Tuning a nanobody against a DUF2442 domain

Our starting design was a 126-residue nanobody, modelled against a DUF2442 domain-containing protein from Cytophagales. Every structure and every change in binding here was computed, not measured.

The target: MKYERIPHITQILKVEPFKVTCLWNTGEVRVKEFEEDLKQWKADDYEMLLSLIDYDTFRYVSVGETGTLQWVNVPVTFTFDGETRTEPLDLDPIVLYETSKPLSAYRLVPVEEAA

The starting nanobody, numbered sequentially without an antibody scheme: QVQLVESGGGSVQAGGSLRLSCAASGNTSRIYAMGWFRQAPGKEREGVAALIRFSSRTYYADSVKGRFTVSLDNAKNTVYLQMNSLKPEDTALYYCAALEPTGGKKYTFDDAFDYWGQGTQVTVSA

Computed backbone of the complex, before any changes:
């Protein structure tokens, strides 16, 4: 692990067309944008992830018990060692943390200037 | 067109530890899952540990749970198997394997993997 404490999501604050704003255990509020990920997943033919192109599917994102984003409405079945399990589609929280941006990156416009 | 190269095998006394590495190269952007299998002499190949590349989920054979840890470095396209508290029955040829997506919205994966490494020997002496 390259982190002193593993980053994980504690709460979803906002869900918008293809971006999710999350509170993390680091105390940070970070925005994860999925538009480029969806393009890449389509190019790589990651079919289970392509379910998320439909915003009516995407918007039901929730925080899973492991502190990451999951979609209980997108079941994924994986067979290993003769055992088959079906679980909600979820994402790697370390990847989410590393590819998200702090909320402050979106508020660089001076407030006094806008007033 | 994925090549898998294992390393880190060797001989160790019971109770010891080893860390296996499997570097993936070639057209790795389509790798969906990676894992470790092993085959002892006179036995069928069996699954040891696996992970899904984009997911937090990992899978382990009952015989290794609590002792082995699978992990992935996405930037290096390298999967690791940390093996602790090794036992003589862990002696086997360990293979890395990778799986590409099969398509469709119903995500069923069988035990067959698309790519296999040459294997790295782990020998645990009593």

All three binding loops reached the target. CDR1 lay along a stretch running from target Asp44 to Met48. CDR2 faced the acidic Glu87, Asp90 and Asp92 and packed against Phe78 and Phe80. CDR3 paired backbone to backbone with the target strand carrying Thr77 and Thr79. This design was our first baseline.

1. The P101S variant's predicted grip on the target was about the same as before. In CDR3, Pro101 had rested on target Tyr46. Serine kept that contact and added a hydrogen bond to the backbone of target Asp45, but the binder's Phe109 lost its backbone bond to Thr79. Gain and loss may have cancelled, and the baseline stayed.

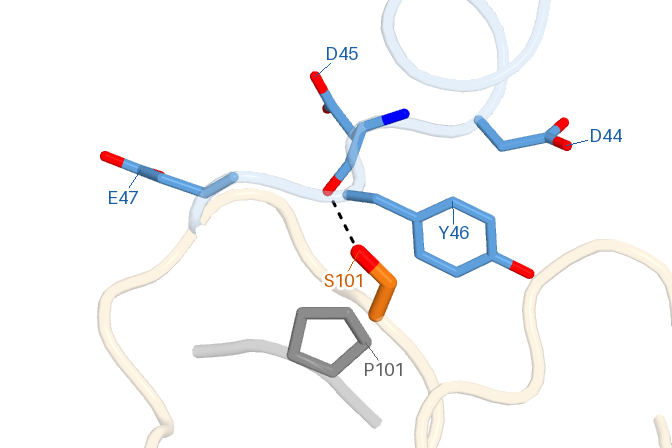
P101S beside target Asp45 and Tyr46, with the old side chain in gray, the new one in orange and target residues in blue. These views use one predicted model apiece and draw its polar contacts as dashes; only those that persist from model to model count as bonds in the text.

2. When introduced into this binder, Y32V+P101S+G103P+K106T improved predicted binding. CDR1's Tyr32 had covered target Tyr46 and Met48, whereas valine only grazed Tyr46. Ser101 again bonded to the target's Asp45 backbone, while Pro103 and Thr106 skimmed the surface. Proline might have stiffened CDR3, but the contacts offered no clear explanation. All four substitutions entered the baseline.

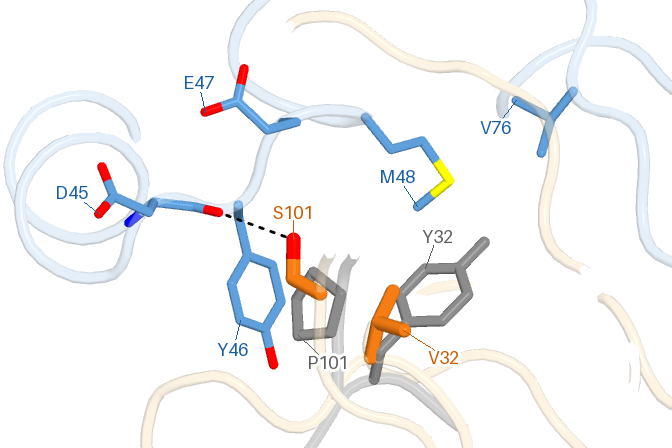
Y32V and P101S near target Asp45, Tyr46 and Met48.

3. Following F54L+S56T, both in CDR2, the target was predicted to be bound about as well as by the baseline. Leu54 traded phenylalanine's contact with target Tyr46 for Trp41 and Val95, keeping the backbone bond to Asp92. Thr56 preserved serine's hydrogen bonds to target Asp90 and added packing around it. Neither substitution was kept.

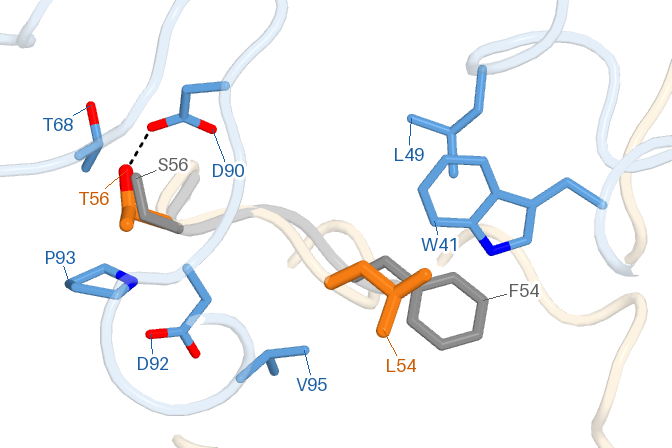
F54L and S56T among target Trp41, Asp90, Asp92 and Val95.

4. With S56R+R57G+T102R+T106G, what we got was a steep decline in predicted binding. Arg56 lost serine's side-chain bond to target Asp90, and Gly57 gave up arginine's salt bridge to Asp90 and its bond to the Pro88 backbone. Positions 102 and 106 stayed marginal. Apparently an arginine one place earlier could not serve this acidic patch, though the four substitutions shared the result. We kept the baseline.

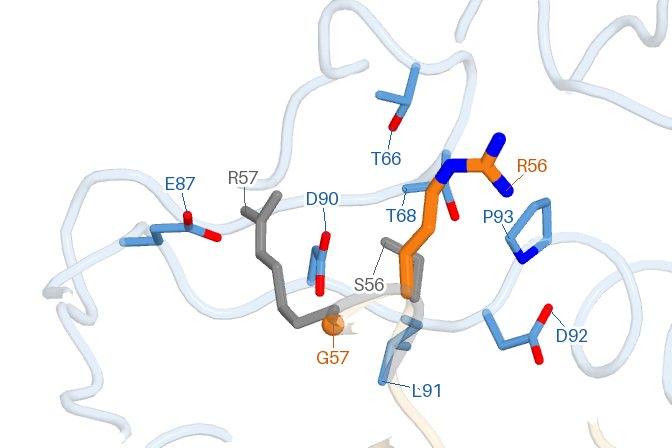
S56R and R57G facing target Thr66, Glu87, Asp90 and Pro93.

5. Computed binding strength for F54R+K105G was far below the baseline's. Arg54 looked comfortable, retaining the contacts with target Tyr46 and Asp92 and adding a salt bridge to Asp44. In CDR3, Gly105 lost lysine's faint touch on target Glu47, and Ser101 let go of Asp45. A flexible glycine may have unsettled that loop, but the two substitutions were not separated, and both were dropped.

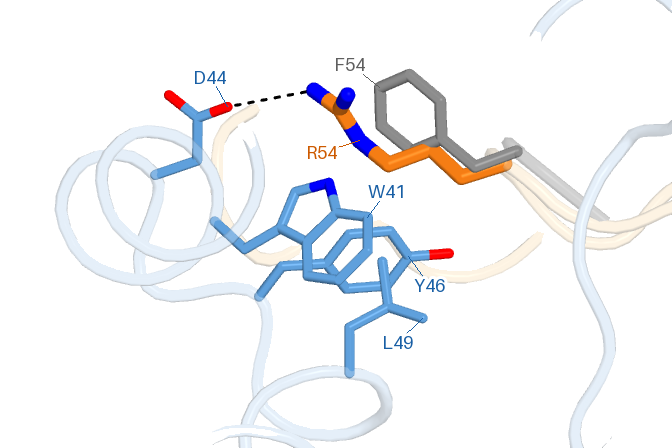
F54R near target Trp41, Asp44, Tyr46 and Leu49.

6. The S56H+T102R+T108Q+F109H variant's modelled grip was much looser than the baseline's. His56 leaned on target Thr66 and made none of serine's hydrogen bonds to Asp90. His109 lost phenylalanine's packing on target Met48, Val76 and Phe78, along with its strand pairing, although Gln108 picked up a backbone bond to Thr77. Arg102 made no lasting contact. With both loops disturbed, no single cause stood out, and the baseline held.

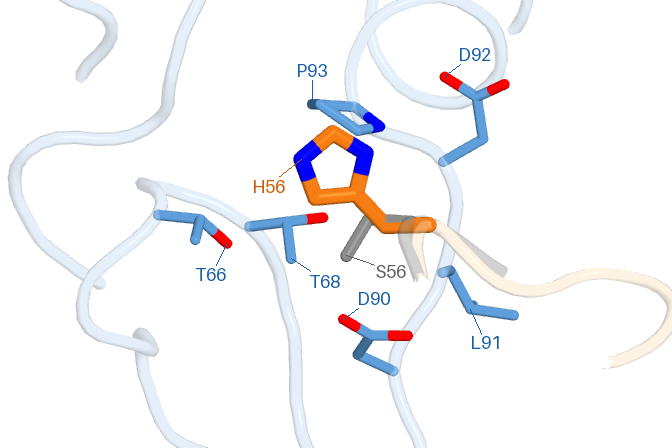
S56H beside target Thr66 and Asp90.

7. Once introduced, S55L+R57Y+S101Q+T108G impaired predicted binding. Leu55 exchanged a hydrogen bond to target Asp90 for greasy contacts with Met48 and Leu89. Tyr57 still reached the target's Pro88 backbone but, being uncharged, could form no salt bridge. Gln101 lost the bond to target Asp45, and Gly108 the packing on Thr77. The new packing probably failed to repay the polar losses, and nothing was carried forward.

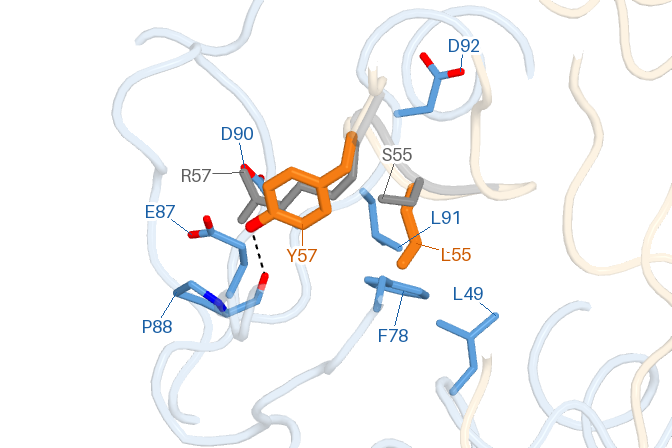
S55L and R57Y around target Glu87, Pro88 and Asp90.

8. Following Y59L, the target was predicted to be held less well than by the baseline. CDR2's Tyr59 had spanned target Phe78, Phe80 and Arg85. Leucine kept the phenylalanines but fell short of Arg85, and the binder's Ser56 lost its backbone bond to Asp90. This position seemed to need tyrosine's reach or polar tip as well as its greasiness, so tyrosine stayed.

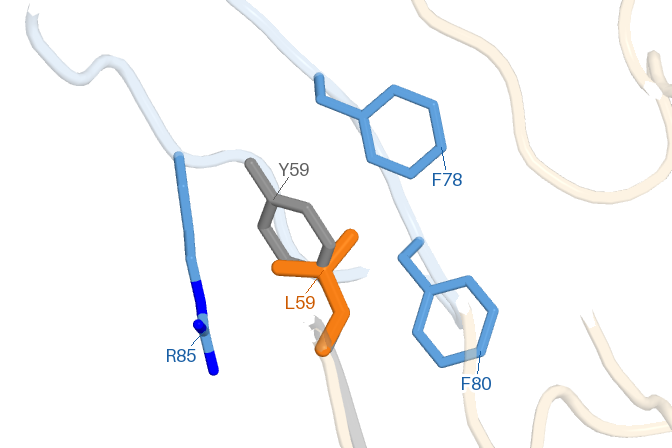
Y59L against target Phe78, Phe80 and Arg85.

9. I52V brought no real shift in predicted binding. Valine, a carbon shorter, packed against target Met48 and Phe78 just as isoleucine had, suggesting that either branched side chain suited this hydrophobic spot. Elsewhere, the binder's Lys105 gained contacts with target Ser51, Val76 and Thr77, to no evident benefit. The baseline retained Ile52.

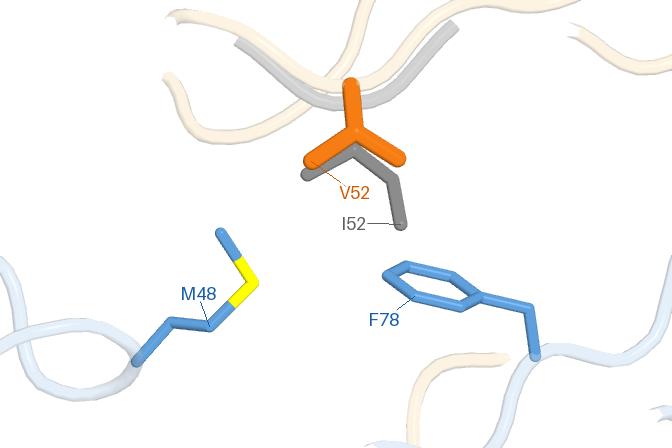
I52V next to target Met48 and Phe78.

10. Binding strength for R53L was computed to be lower than for the baseline. CDR2's Arg53 had only brushed target Tyr46, and leucine only brushed Asp92, so direct contacts did not explain the drop. Perhaps positive charge helped at a distance near this acidic surface. Arg53 stayed.

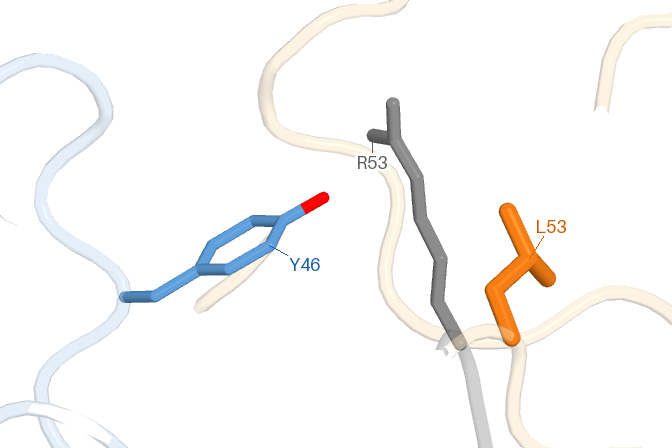
R53L near target Tyr46.

11. The F109G variant's predicted grip was scarcely tighter or looser than before. Yet the ring's packing on target Met48, Val76 and Phe78 vanished, as did the backbone bonds to Thr77 and Thr79. The contacts could not account for this tolerance, which also cautioned against blaming variant 6 on the missing ring. The baseline kept Phe109.

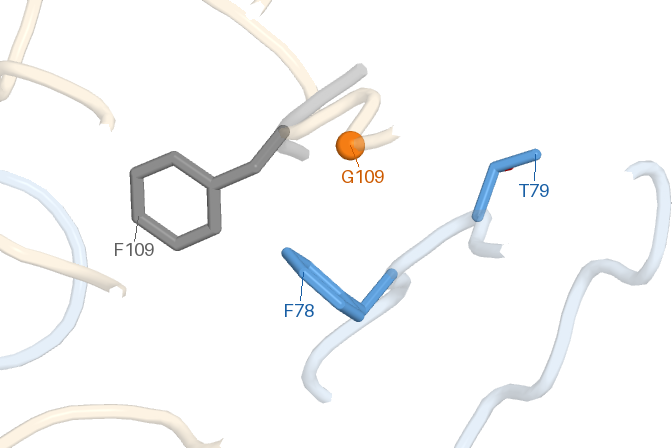
F109G by target Phe78 and Thr79, with the old binder laid onto the new pose.

12. When put into the baseline, F54R+S56T improved modelled binding. Arg54 held phenylalanine's contacts with target Tyr46 and Asp92, this time without a salt bridge. Thr56 kept the hydrogen bonds to target Asp90 and packed against it too, while CDR3 gained contacts along Phe78, Thr79 and Phe80. Each substitution had appeared before, with another partner and no gain, so context evidently mattered. The pair joined the baseline.

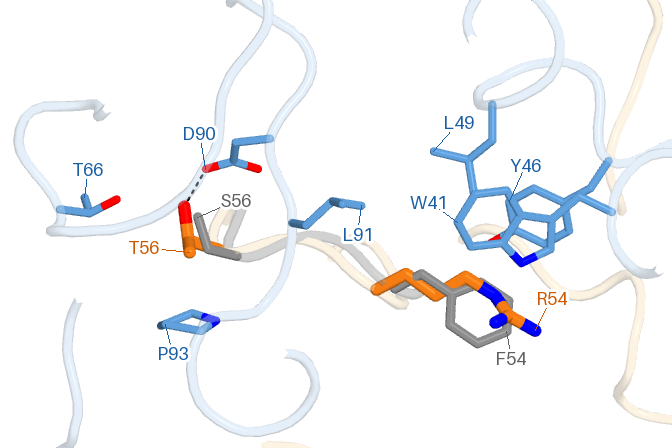
F54R and S56T with target Tyr46 and Asp90.

13. Following R57Q, the target was predicted to be bound far more weakly than by the baseline. Arg57 had formed salt bridges with target Glu87 and Asp90 and bonded to the Pro88 backbone. The shorter, neutral glutamine hardly reached Glu87, and CDR1 lost hydrogen bonds as well. This lone substitution agreed with variants 4 and 7, suggesting that the arginine anchored the pose. It remained in place.

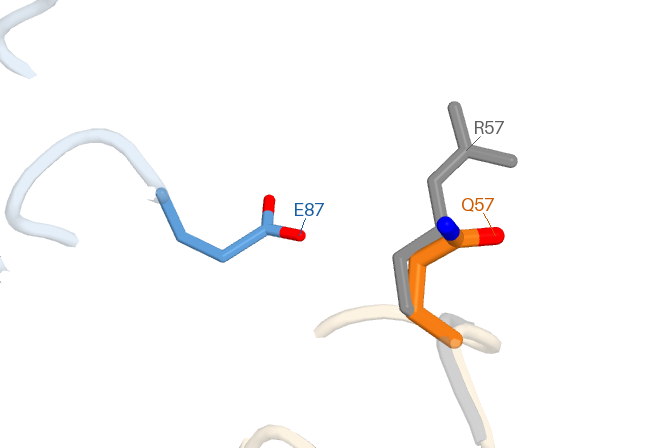
R57Q near target Glu87, with the old binder laid onto the new pose.

14. With F113I, we got an improvement in predicted binding. Neither residue at this CDR3 position made lasting contact with the target. Elsewhere, the binder's Ala33 settled on target Phe78 and its Tyr59 gained a hydrogen bond to Glu87. The effect was presumably indirect, perhaps through the way CDR3 folded against the nanobody. This became the baseline.

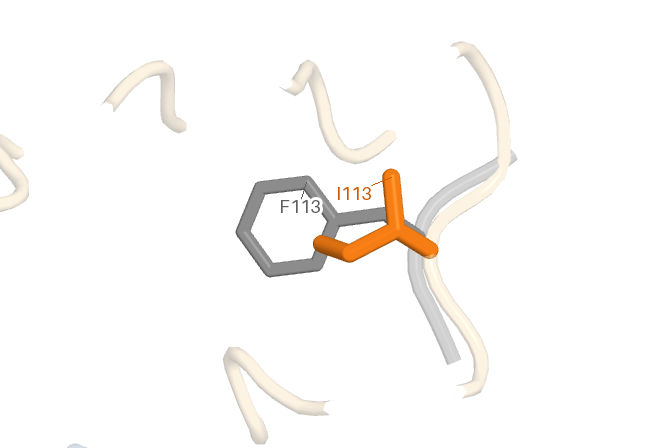
F113I, with no target residue close enough to be drawn.

15. Predicted binding strength for S29D+S55N fell far below the baseline's. CDR1's Ser29 had rested against target Asp44, and aspartate set a like charge beside it. Asn55 kept serine's hydrogen bond to target Asp90 and added packing, but the binder's Ala33 and Ile52 lost hydrophobic contacts. Repulsion was a plausible cause, though never isolated, and both substitutions were discarded.

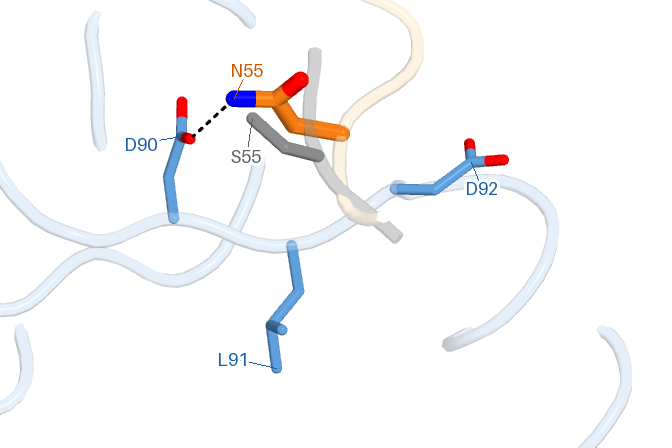
S55N beside target Asp90 and Leu91.

16. The V32T+A33P variant's computed grip was looser than the baseline's. Thr32 and Pro33 still packed on target Tyr46 and Phe78, respectively. However, the binder's Arg30 and Ile31 lost hydrogen bonds to target Asp44 and Tyr46, even as Arg30 found a salt bridge to Glu47. A polar threonine or a rigid proline may have shifted CDR1, and neither was kept.

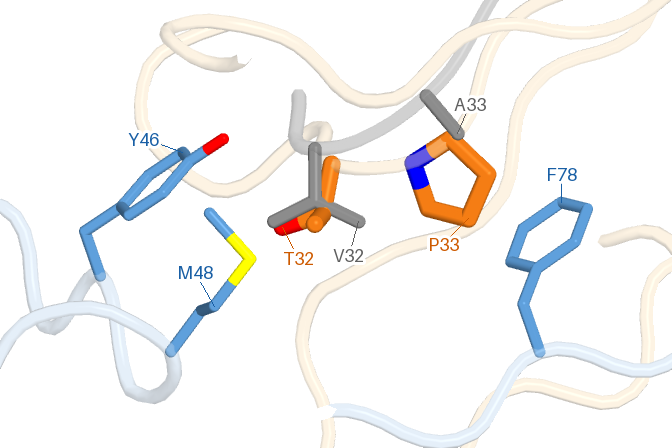
V32T and A33P against target Tyr46 and Phe78.

The best design overall was variant 14, carrying Y32V+F54R+S56T+P101S+G103P+K106T+F113I. It was predicted to bind far better than the start, with a confidently modelled interface.

Its sequence: QVQLVESGGGSVQAGGSLRLSCAASGNTSRIVAMGWFRQAPGKEREGVAALIRRSTRTYYADSVKGRFTVSLDNAKNTVYLQMNSLKPEDTALYYCAALESTPGKTYTFDDAIDYWGQGTQVTVSA

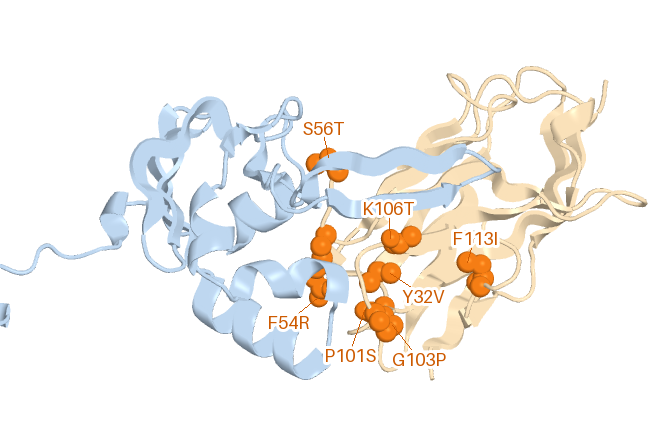
The whole final complex, with the target in pale blue, the binder in pale orange and side chains that differ from the start as orange spheres.

So what did this target want? Above all, the predictions favored a long, positive side chain at binder position 57, reaching target Glu87 and Asp90, with small hydroxyl-bearing residues at 55 and 56 bonding to Asp90. They favored tyrosine at 59 across target Phe78, Phe80 and Arg85, and either isoleucine or valine at 52. Arginine was preferred to leucine at 53, and suited 54 alongside Thr56. In the best model, CDR1 held the target's Asp44 to Tyr46, and CDR3 paired with the Thr77 to Thr79 strand, although the ring at 109 was dispensable when tested. Isoleucine was favored over phenylalanine at 113, away from the interface.

The clearest thing to avoid was losing Arg57. Bulky residues at 56, glycine at 105, aspartate facing target Asp44 and proline at 33 also appeared only in variants predicted to bind worse, but always with other substitutions, so those warnings were less certain.